Q: What chemical problem does this site on the universal stress protein from Halorubellus pose?

A: It mixes exposed hydrophobic side chains with many acidic ones, spread over helices, strands and loops. A binder has to cover the greasy patches while leaving nearby charges either paired or in water. The structures and outcomes discussed here all come from computation, not from laboratory measurement.

Q: The target sequence is: MPERVLVPFDGSPLSRRALEWTATEFPDSTAVVLYVIDQQHDETASEGWGDHPGEWEDWLDDREDHARDLFDDARAIADAHGAEIDTAVGIGRVTTEILDAIDTFDVGLVAIGLHGRTRFVEILPGETAGAVMRKSPVPVVIVRNPPAV

The starting binder, a nanobody, is: QVQLVESGGGSVQAGGSLRLSCAASGSTLFIYIMGWFRQAPGKEREGVAALFTRSGTTYYADSVKGRFTVSLDNAKNTVYLQMNSLKPEDTALYYCAAVDTHYNRGGGPPFARYWGQGTQVTVSA

Co-folded model of the target and the binder:
């Protein structure tokens, strides 16, 4: 029984199912809900700060509001299952931040959705889940929707 | 808590250079962003440069690109702003800022923001 389970969380249906699964299967564990701000998709922070006073603070405020909404959602899921969560934010490459978090938070297992917010109809892991599966130093559970019958 | 202490400000003639530094102390493990803002008299505070501490990715205001360089000494949790080819319009109070993305037990805010006291830069024509 892991004491701590890392749950990468972006609010997608599968990240929500991964948290629900964790709360159900490891009721005595703490879920570490990790939101990663993906620098590769955040072009605003890499350009255009100079001509727009306050743009830096607006950027931070927007990301903070989004993280707060995500963590409120995660807390609602955890409360519905009587589970404990801790929350964390990483900023950088998503896979790198997830893998670093395993050591940082001393987790014994990662529960991760098969794919993120981009919805694809396929059985193969998304880039993040695939890389975490190959590189994780601890067990990884990949959470997906059941196949249609 | 994080404390930020700036140094290196001063007066210089146009075309000159200054190097600002900002040392972070306290609980610094989760600082993900360090950066520089400035505020000239009668103007709003504006972002100058920022650095993502883990990736090393840097960002610059258009008005300082090519003249200013931000860098980090991770071992000392110190960010630097090298300012070259200074212009009178660079005159301002320069602030260091840091963003901390706390590990939260039980649901604290996702970010904490820290500011230094500021260091004055004055560029004479």
């Amino acid at each position: 029984m892991p004491e701590r389970v890392l749950v990468p969380f972006d609010g997608s249906p599968l990240s929500r199912r991964a948290l629900e699964w964790t709360a159900t299967e490891f009721p005595d564990s703490t879920a570490v809900v990790l939101y990663v701000i993906d620098q590769q998709h955040d072009e605003t922070a890499s350009e255009g700060w100079g001509d727009h006073p306050g743009e830096w603070e607006d950027w931070l405020d927007d990301r903070e509001d989004h993280a707060r909404d995500l963590f409120d959602d995660a807390r609602a899921i955890a409360d519905a299952h009587g589970a404990e969560i801790d929350t964390a934010v990483g900023i950088g490459r998503v896979t790198t931040e997830i893998l670093d978090a395993i050591d940082t938070f001393d987790v014994g297992l990662v529960a991760i959705g098969l794919h993120g917010r981009t919805r694809f109809v396929e059985i193969l892991p998304g880039e993040t889940a695939g890389a975490v599966m190959r590189k994780s130093p601890v067990p990884v559970v990949i959470v997906r929707n059941p196949p249609a019958v | 808590q994080v404390q930020l202490v700036e140094s290196g400000g001063g007066s210089v003639q146009a075309g000159g250079s200054l190097r600002l530094s900002c040392a972070a102390s306290g609980s610094t493990l989760f600082i993900y962003i360090m950066g520089w803002f400035r505020q000239a008299p009668g103007k709003e505070r504006e972002g100058v440069a920022a650095l993502f501490t883990r990736s090393g990715t840097t960002y610059y205001a258009d008005s300082v690109k090519g003249r200013f360089t931000v860098s980090l000494d991770n071992a000392k949790n110190t960010v630097y702003l090298q300012m070259n080819s200074l212009k009178p319009e660079d005159t301002a109070l320069y602030y260091c800022a840091a963003v901390d993305t706390h590990y939260n037990r039980g649901g604290g805010p996702p970010f904490a923001r820290y500011w230094g006291q500021g260091t004055q830069v004055t560029v004479s024509a």

Numbering runs sequentially along each chain, not by an antibody scheme. How do the two meet?

A: The binder's CDR1 and CDR2 gather around the target's Ile91, while its framework meets the target's Trp56. CDR3 lies along the target's strand from Asp86 to Val89 and the helix bearing Glu64. Each candidate is compared with the reference, the best design so far, which is initially this one.

Q: The first candidate combines Y32F in CDR1 with F111Y in CDR3. How does it fare?

A: It scores far below the reference. The binder's Tyr32 originally hydrogen-bonds to the target's Glu97, and its Phe111 nestles among the target's Ile37, Arg63, Glu64 and Val89. One substitution removes a bonding hydroxyl, and the other adds one at a partly hydrophobic spot. Either could matter, but the candidate's placement is too uncertain to tell.

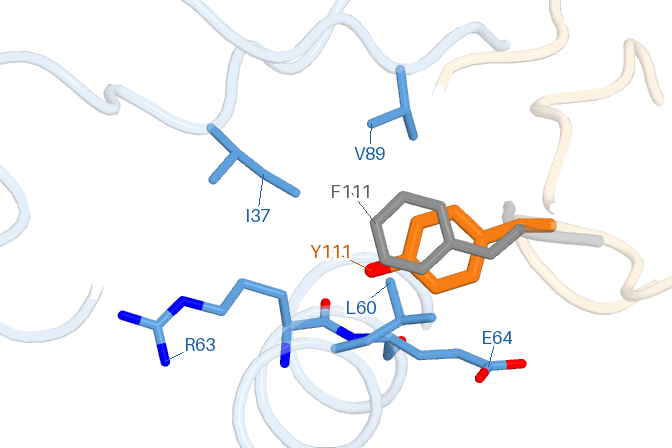
F111Y beside the target's Ile37, Arg63, Glu64 and Val89, with the old side chain gray, the new one orange and target residues blue. The close-ups each come from a single predicted structure, whose polar contacts are dashed; some don't hold up in repeat predictions, and the text doesn't count them.

Q: What about Y32K, with N104S in CDR3?

A: The pair is predicted to be tolerated, without displacing the reference. Lys32 still lies against the target's Ile91 and forms a salt bridge with Glu97, though the binder's Arg54 loses its own bridge to that residue. Ser104, like the asparagine before it, bonds to the target's Thr87 through the backbone.

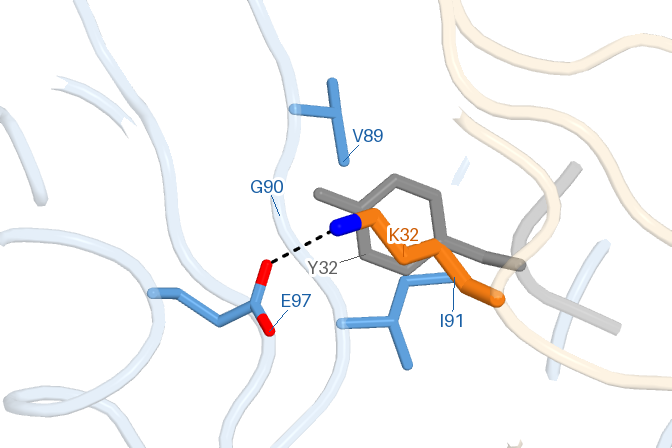
Y32K with the target's Gly90, Ile91 and Glu97.

Q: And R113V, near the end of CDR3?

A: It scores level with the reference. The binder's Arg113 rests on the target's Leu60 and forms salt bridges with Asp61 and Glu64, whereas valine only grazes Leu60. The bridges may be worth little because water competes for those charges.

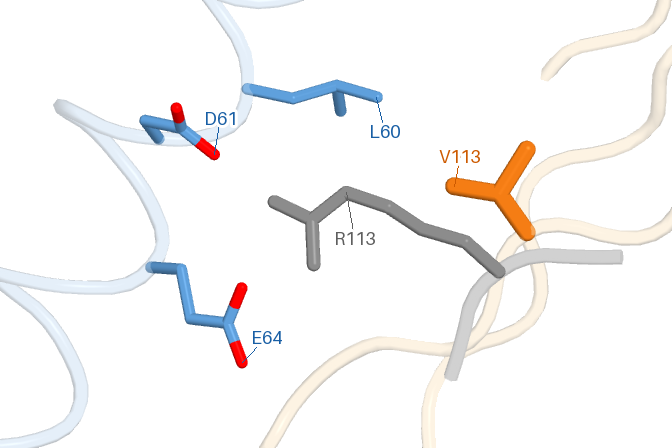
R113V with the target's Leu60, Asp61 and Glu64.

Q: How do T57K in CDR2 and P110K in CDR3 do?

A: Together they are predicted to be damaging. Lys57 gains a hydrogen bond to the backbone of the target's Gln39, which threonine only brushes. However, the binder's Pro110 fits against the target's Glu64, Ala67 and Arg68, and lysine keeps just a glancing touch with Glu64. The backbone pairing between binder Asn104 and target Thr87 also goes, suggesting a loosened CDR3.

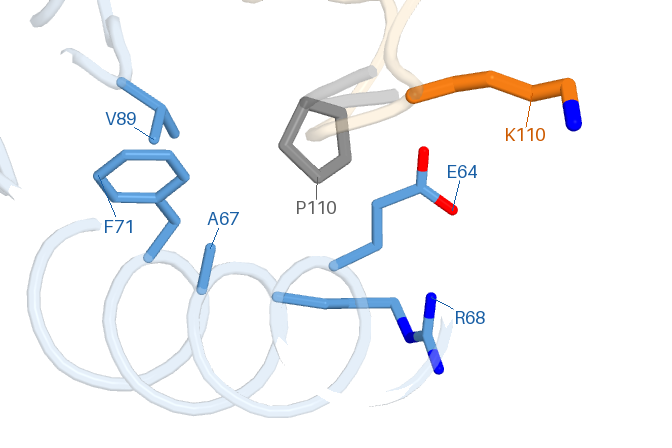
P110K with the target's Glu64, Ala67 and Arg68.

Q: Suppose P110K comes with R105L, also in CDR3?

A: This candidate scores below the reference. Leucine removes the like-charge encounter between binder Arg105 and target Arg4, but also the contact with the target's Asp86. Lys110 again hardly reaches the helix. As the shared substitution, it is the natural suspect, although it never appears alone.

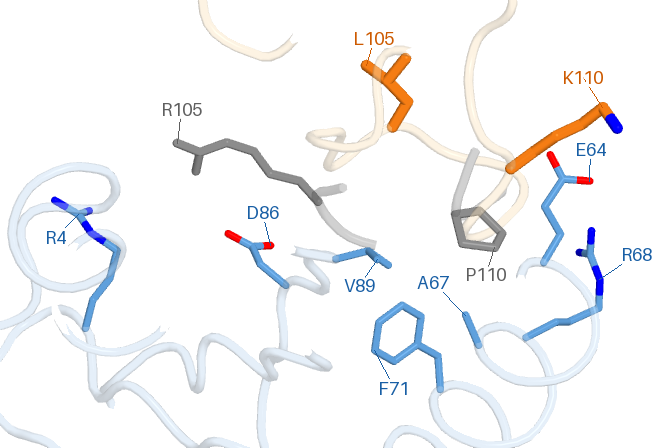
P110K and R105L with the target's Arg4, Glu64, Ala67, Arg68 and Asp86.

Q: What happens with Y59H in CDR2 and P110L?

A: The prediction is that both together are tolerated, with no gain. His59 meets the target's Ser46 and Trp49, where tyrosine meets Ala45 and Ser46. Leu110 keeps proline's helix contacts, reaches the target's Phe71 and adds a backbone hydrogen bond to Glu64. A nonpolar side chain seems to suit this surface.

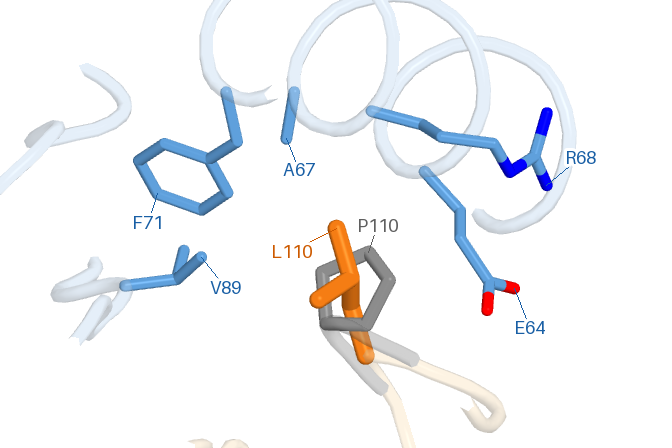
P110L with the target's Glu64, Ala67, Arg68 and Phe71.

Q: And F30R in CDR1 with P110H?

A: That combination scores below the reference. The binder's Phe30 covers the target's Thr104 and Phe105, while arginine only skims Val89 and Thr104. His110 gives up most of proline's hold on the helix. Both substitutions sacrifice nonpolar contact, so either may be responsible.

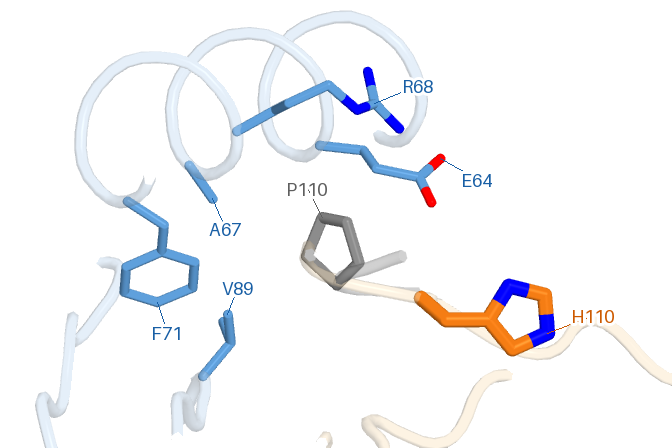
P110H with the target's Glu64, Ala67 and Arg68.

Q: What does Y103R do in CDR3?

A: It is predicted to be tolerated, and the reference stands. The binder's Tyr103 hydrogen-bonds to the target's Arg4 and Asp86 and lies against Val32 and Phe105. Arginine keeps only a faint contact with the target's Thr87, so the contacts do not explain the unchanged outcome.

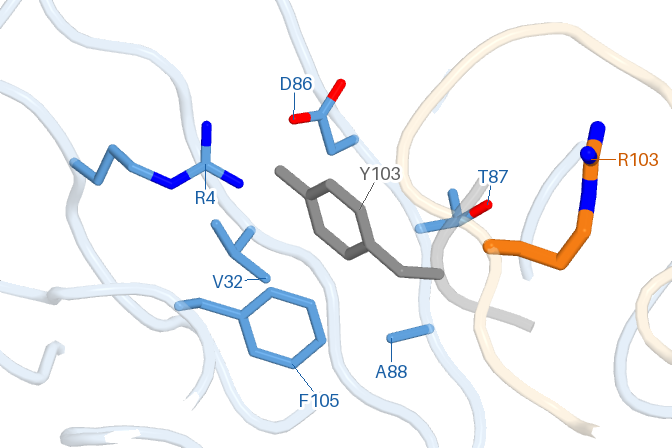
Y103R with the target's Arg4, Val32, Asp86, Thr87 and Phe105.

Q: How about P110V with A112S, both in CDR3?

A: The pair is predicted to be advantageous and becomes the reference. Val110 sits against the target's Glu64, Ala67 and Arg68, just as proline does, and binder position 112 makes no lasting contact as alanine or serine. The binder's Phe111 moves off the target's Ile37 and Val89, now lying against Leu60, Arg63, Glu64 and Ile91. Replacing proline may let the loop settle differently, but neither substitution can be credited alone.

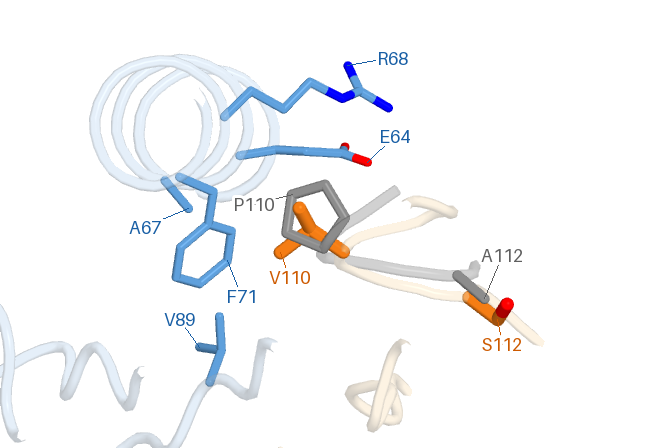
P110V and A112S with the target's Glu64, Ala67 and Arg68.

Q: On that background, what does Y103T do?

A: It scores below the new reference. The binder's Tyr103 here spans the target's Val32, Asp86 and Phe105 and hydrogen-bonds to Asp86. Threonine, probably too short, merely brushes the target's strand from Asp86 to Ala88.

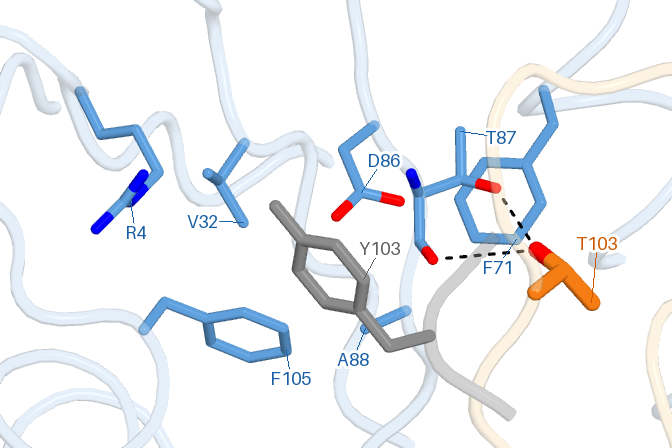
Y103T with the target's Val32, Asp86, Thr87, Ala88 and Phe105.

Q: And Y103F together with R113L?

A: The predicted effect is damaging. Phe103 keeps contact with the target's Asp86 and Phe105 but loses Val32 and the hydrogen bond. Leu113 gives up the salt bridges to the target's Asp61 and Glu64. Since valine is tolerated at 113 in the starting design, the missing hydroxyl is a plausible, unproven cause.

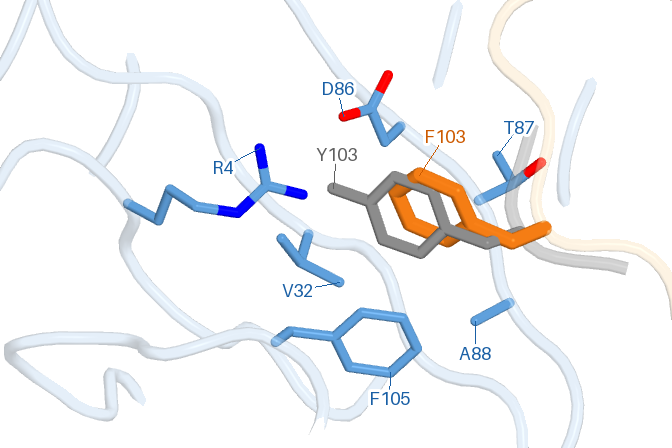
Y103F with the target's Val32, Asp86 and Phe105.

Q: What of Y103I alone?

A: This scores below the reference. Isoleucine also touches the target's Asp86 and Phe105, without Val32 or the hydrogen bond. Binder position 103 may prefer a long side chain with a polar tip, which would fit the tolerated arginine, although that result comes from the earlier reference.

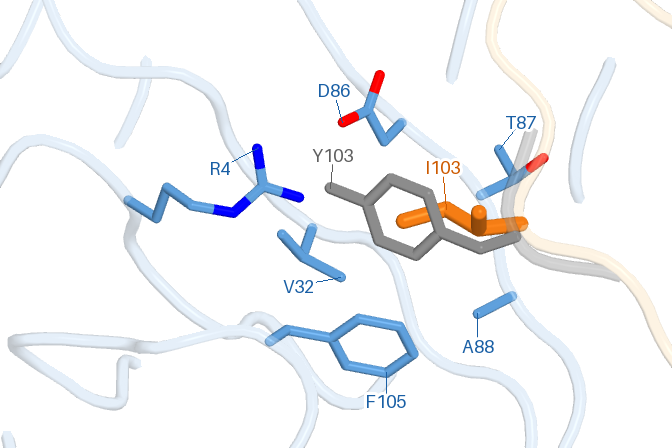
Y103I with the target's Val32, Asp86 and Phe105.

Q: What follows from F111N?

A: It is predicted to be severely damaging. The binder's Phe111 fills the space among the target's Leu60, Arg63, Glu64 and Ile91, while the small, polar asparagine holds on to nothing. The hydrogen bond from binder Thr101 to the backbone of target Val89 disappears too. The ring appears to anchor CDR3.

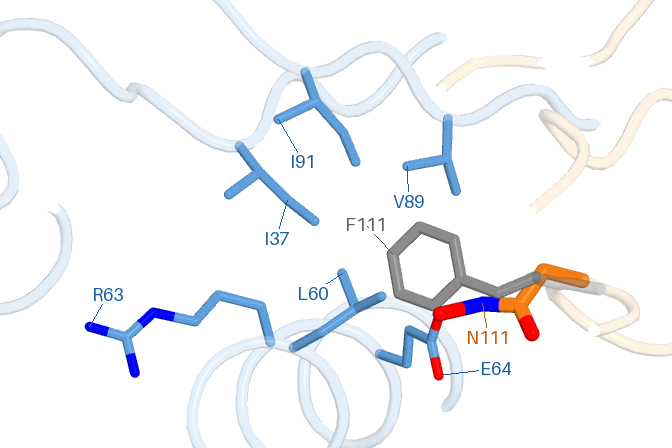
F111N with the target's Leu60, Arg63, Glu64 and Ile91.

Q: In CDR2, how do F52T and R54F fare?

A: They score far below the reference. The binder's Phe52 lies against the target's Gln39, Trp59 and Ile91, all of which threonine loses. Phe54 finds the target's Gln39, Ile91 and Gly92, but forfeits arginine's salt bridges to Glu97 and Asp100. The whole binder shifts, and the new ring evidently fails to make up for the combined losses.

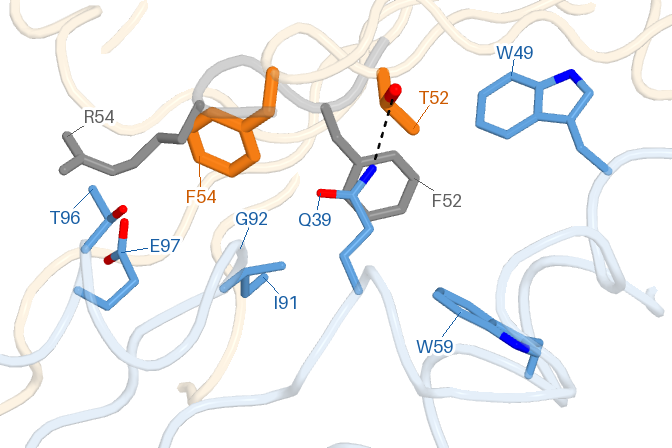
R54F and F52T with the target's Gln39, Trp59, Ile91, Gly92 and Glu97.

Q: What about A97W and R105N in CDR3?

A: They score about even with the reference, which stays. Trp97 reaches the target's Trp49, where alanine has no stable contact. Asn105 trades arginine's contact with the target's Asp86 for a hydrogen bond to Arg75. The salt bridge from binder Arg45 to target Glu57 is lost, so gains and losses may cancel.

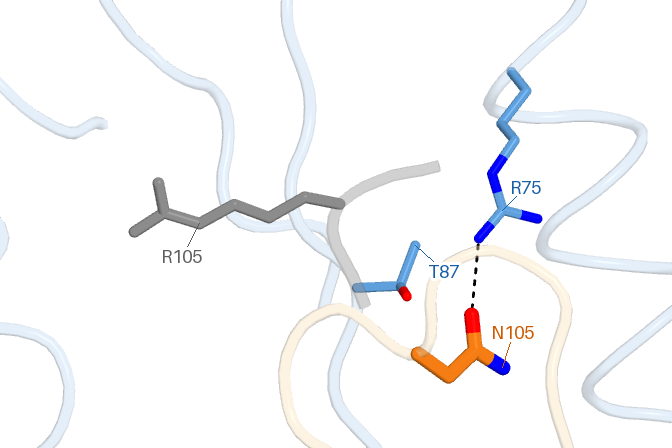
R105N with the target's Arg75 and Thr87, the old binder laid onto the new pose.

Q: And D100R in the binder's CDR3?

A: This is predicted to be advantageous, and it is carried into the reference. Neither aspartate nor arginine makes a steady contact with the target, so contacts offer no explanation. Swapping a negative charge for a positive one may suit this acidic target at long range, or may alter the loop's shape.

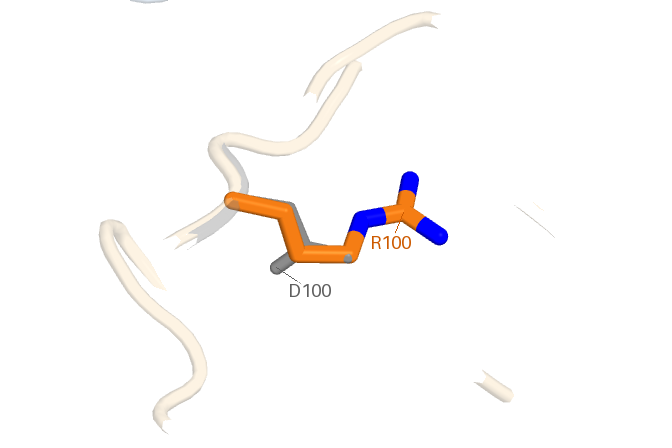
D100R, with no target residue close enough to be drawn.

Q: How does Y32D with N104D do?

A: The predicted damage is large. Asp32 still touches the target's Ile91 but loses Gly90 and the hydrogen bond to Glu97. Asp104 keeps the backbone pairing with the target's Thr87. Both add negative charge near target carboxylates, so repulsion is a reasonable inference, consistent with lysine and serine being tolerated at these positions.

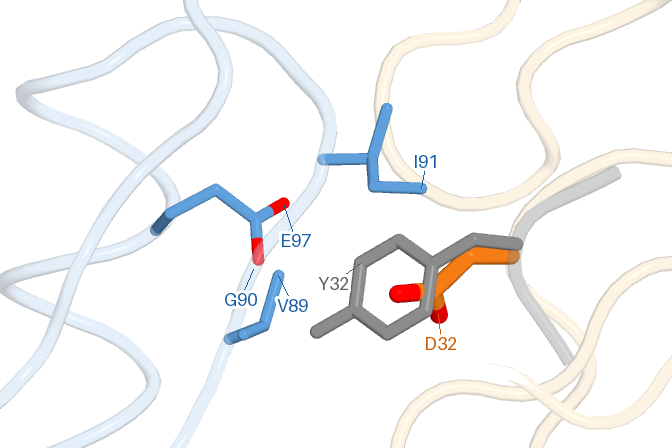
Y32D with the target's Gly90, Ile91 and Glu97.

Q: What about A50T in CDR2 with G106A in CDR3?

A: They are predicted to be tolerated but bring no improvement. Thr50 keeps alanine's contact with the target's Trp49 and loses Trp56. The binder's Gly106 only skirts the target's Arg75, Ile85 and Asp86, so little is lost when alanine leaves them.

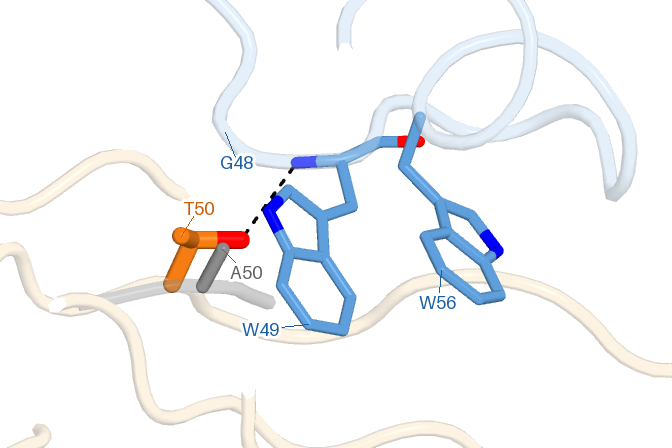
A50T with the target's Gly48, Trp49 and Trp56.

Q: Which design comes out best overall?

A: The one carrying D100R, P110V and A112S, which scores far above the start and has a confidently predicted interface. Its sequence is: QVQLVESGGGSVQAGGSLRLSCAASGSTLFIYIMGWFRQAPGKEREGVAALFTRSGTTYYADSVKGRFTVSLDNAKNTVYLQMNSLKPEDTALYYCAAVRTHYNRGGGPVFSRYWGQGTQVTVSA

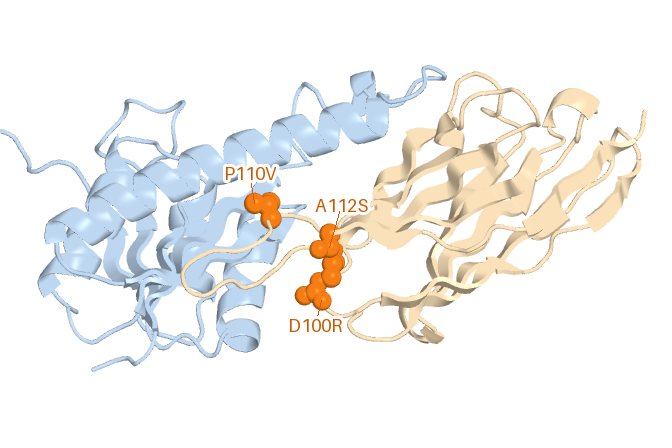
The final complex, target pale blue and binder pale orange, with side chains that differ from the start as orange spheres.

Q: What does this target want from a binder?

A: The predictions favor phenylalanine at binder position 111, against the target's Leu60, Arg63, Glu64 and Ile91, with a nonpolar neighbor such as valine at 110. They favor tyrosine at 103, reaching the target's Asp86 and Phe105, and a hydrogen-bond donor or positive charge at 32, facing Glu97. Arginine is preferred to aspartate at binder position 100, despite its lack of contact.

On evidence from paired substitutions, the binder's Phe30, Phe52 and Arg54 are worth keeping. Its Thr101 and Asn104 bond to the target's strand backbone in the best design, while positions 50, 59, 105, 106 and 113 appear more forgiving.

The predictions disfavor a small polar residue at binder position 111, and short or purely nonpolar residues at 103. With less certainty, they also argue against lysine or histidine at 110, and against added carboxylates at 32 and 104, beside an already acidic surface.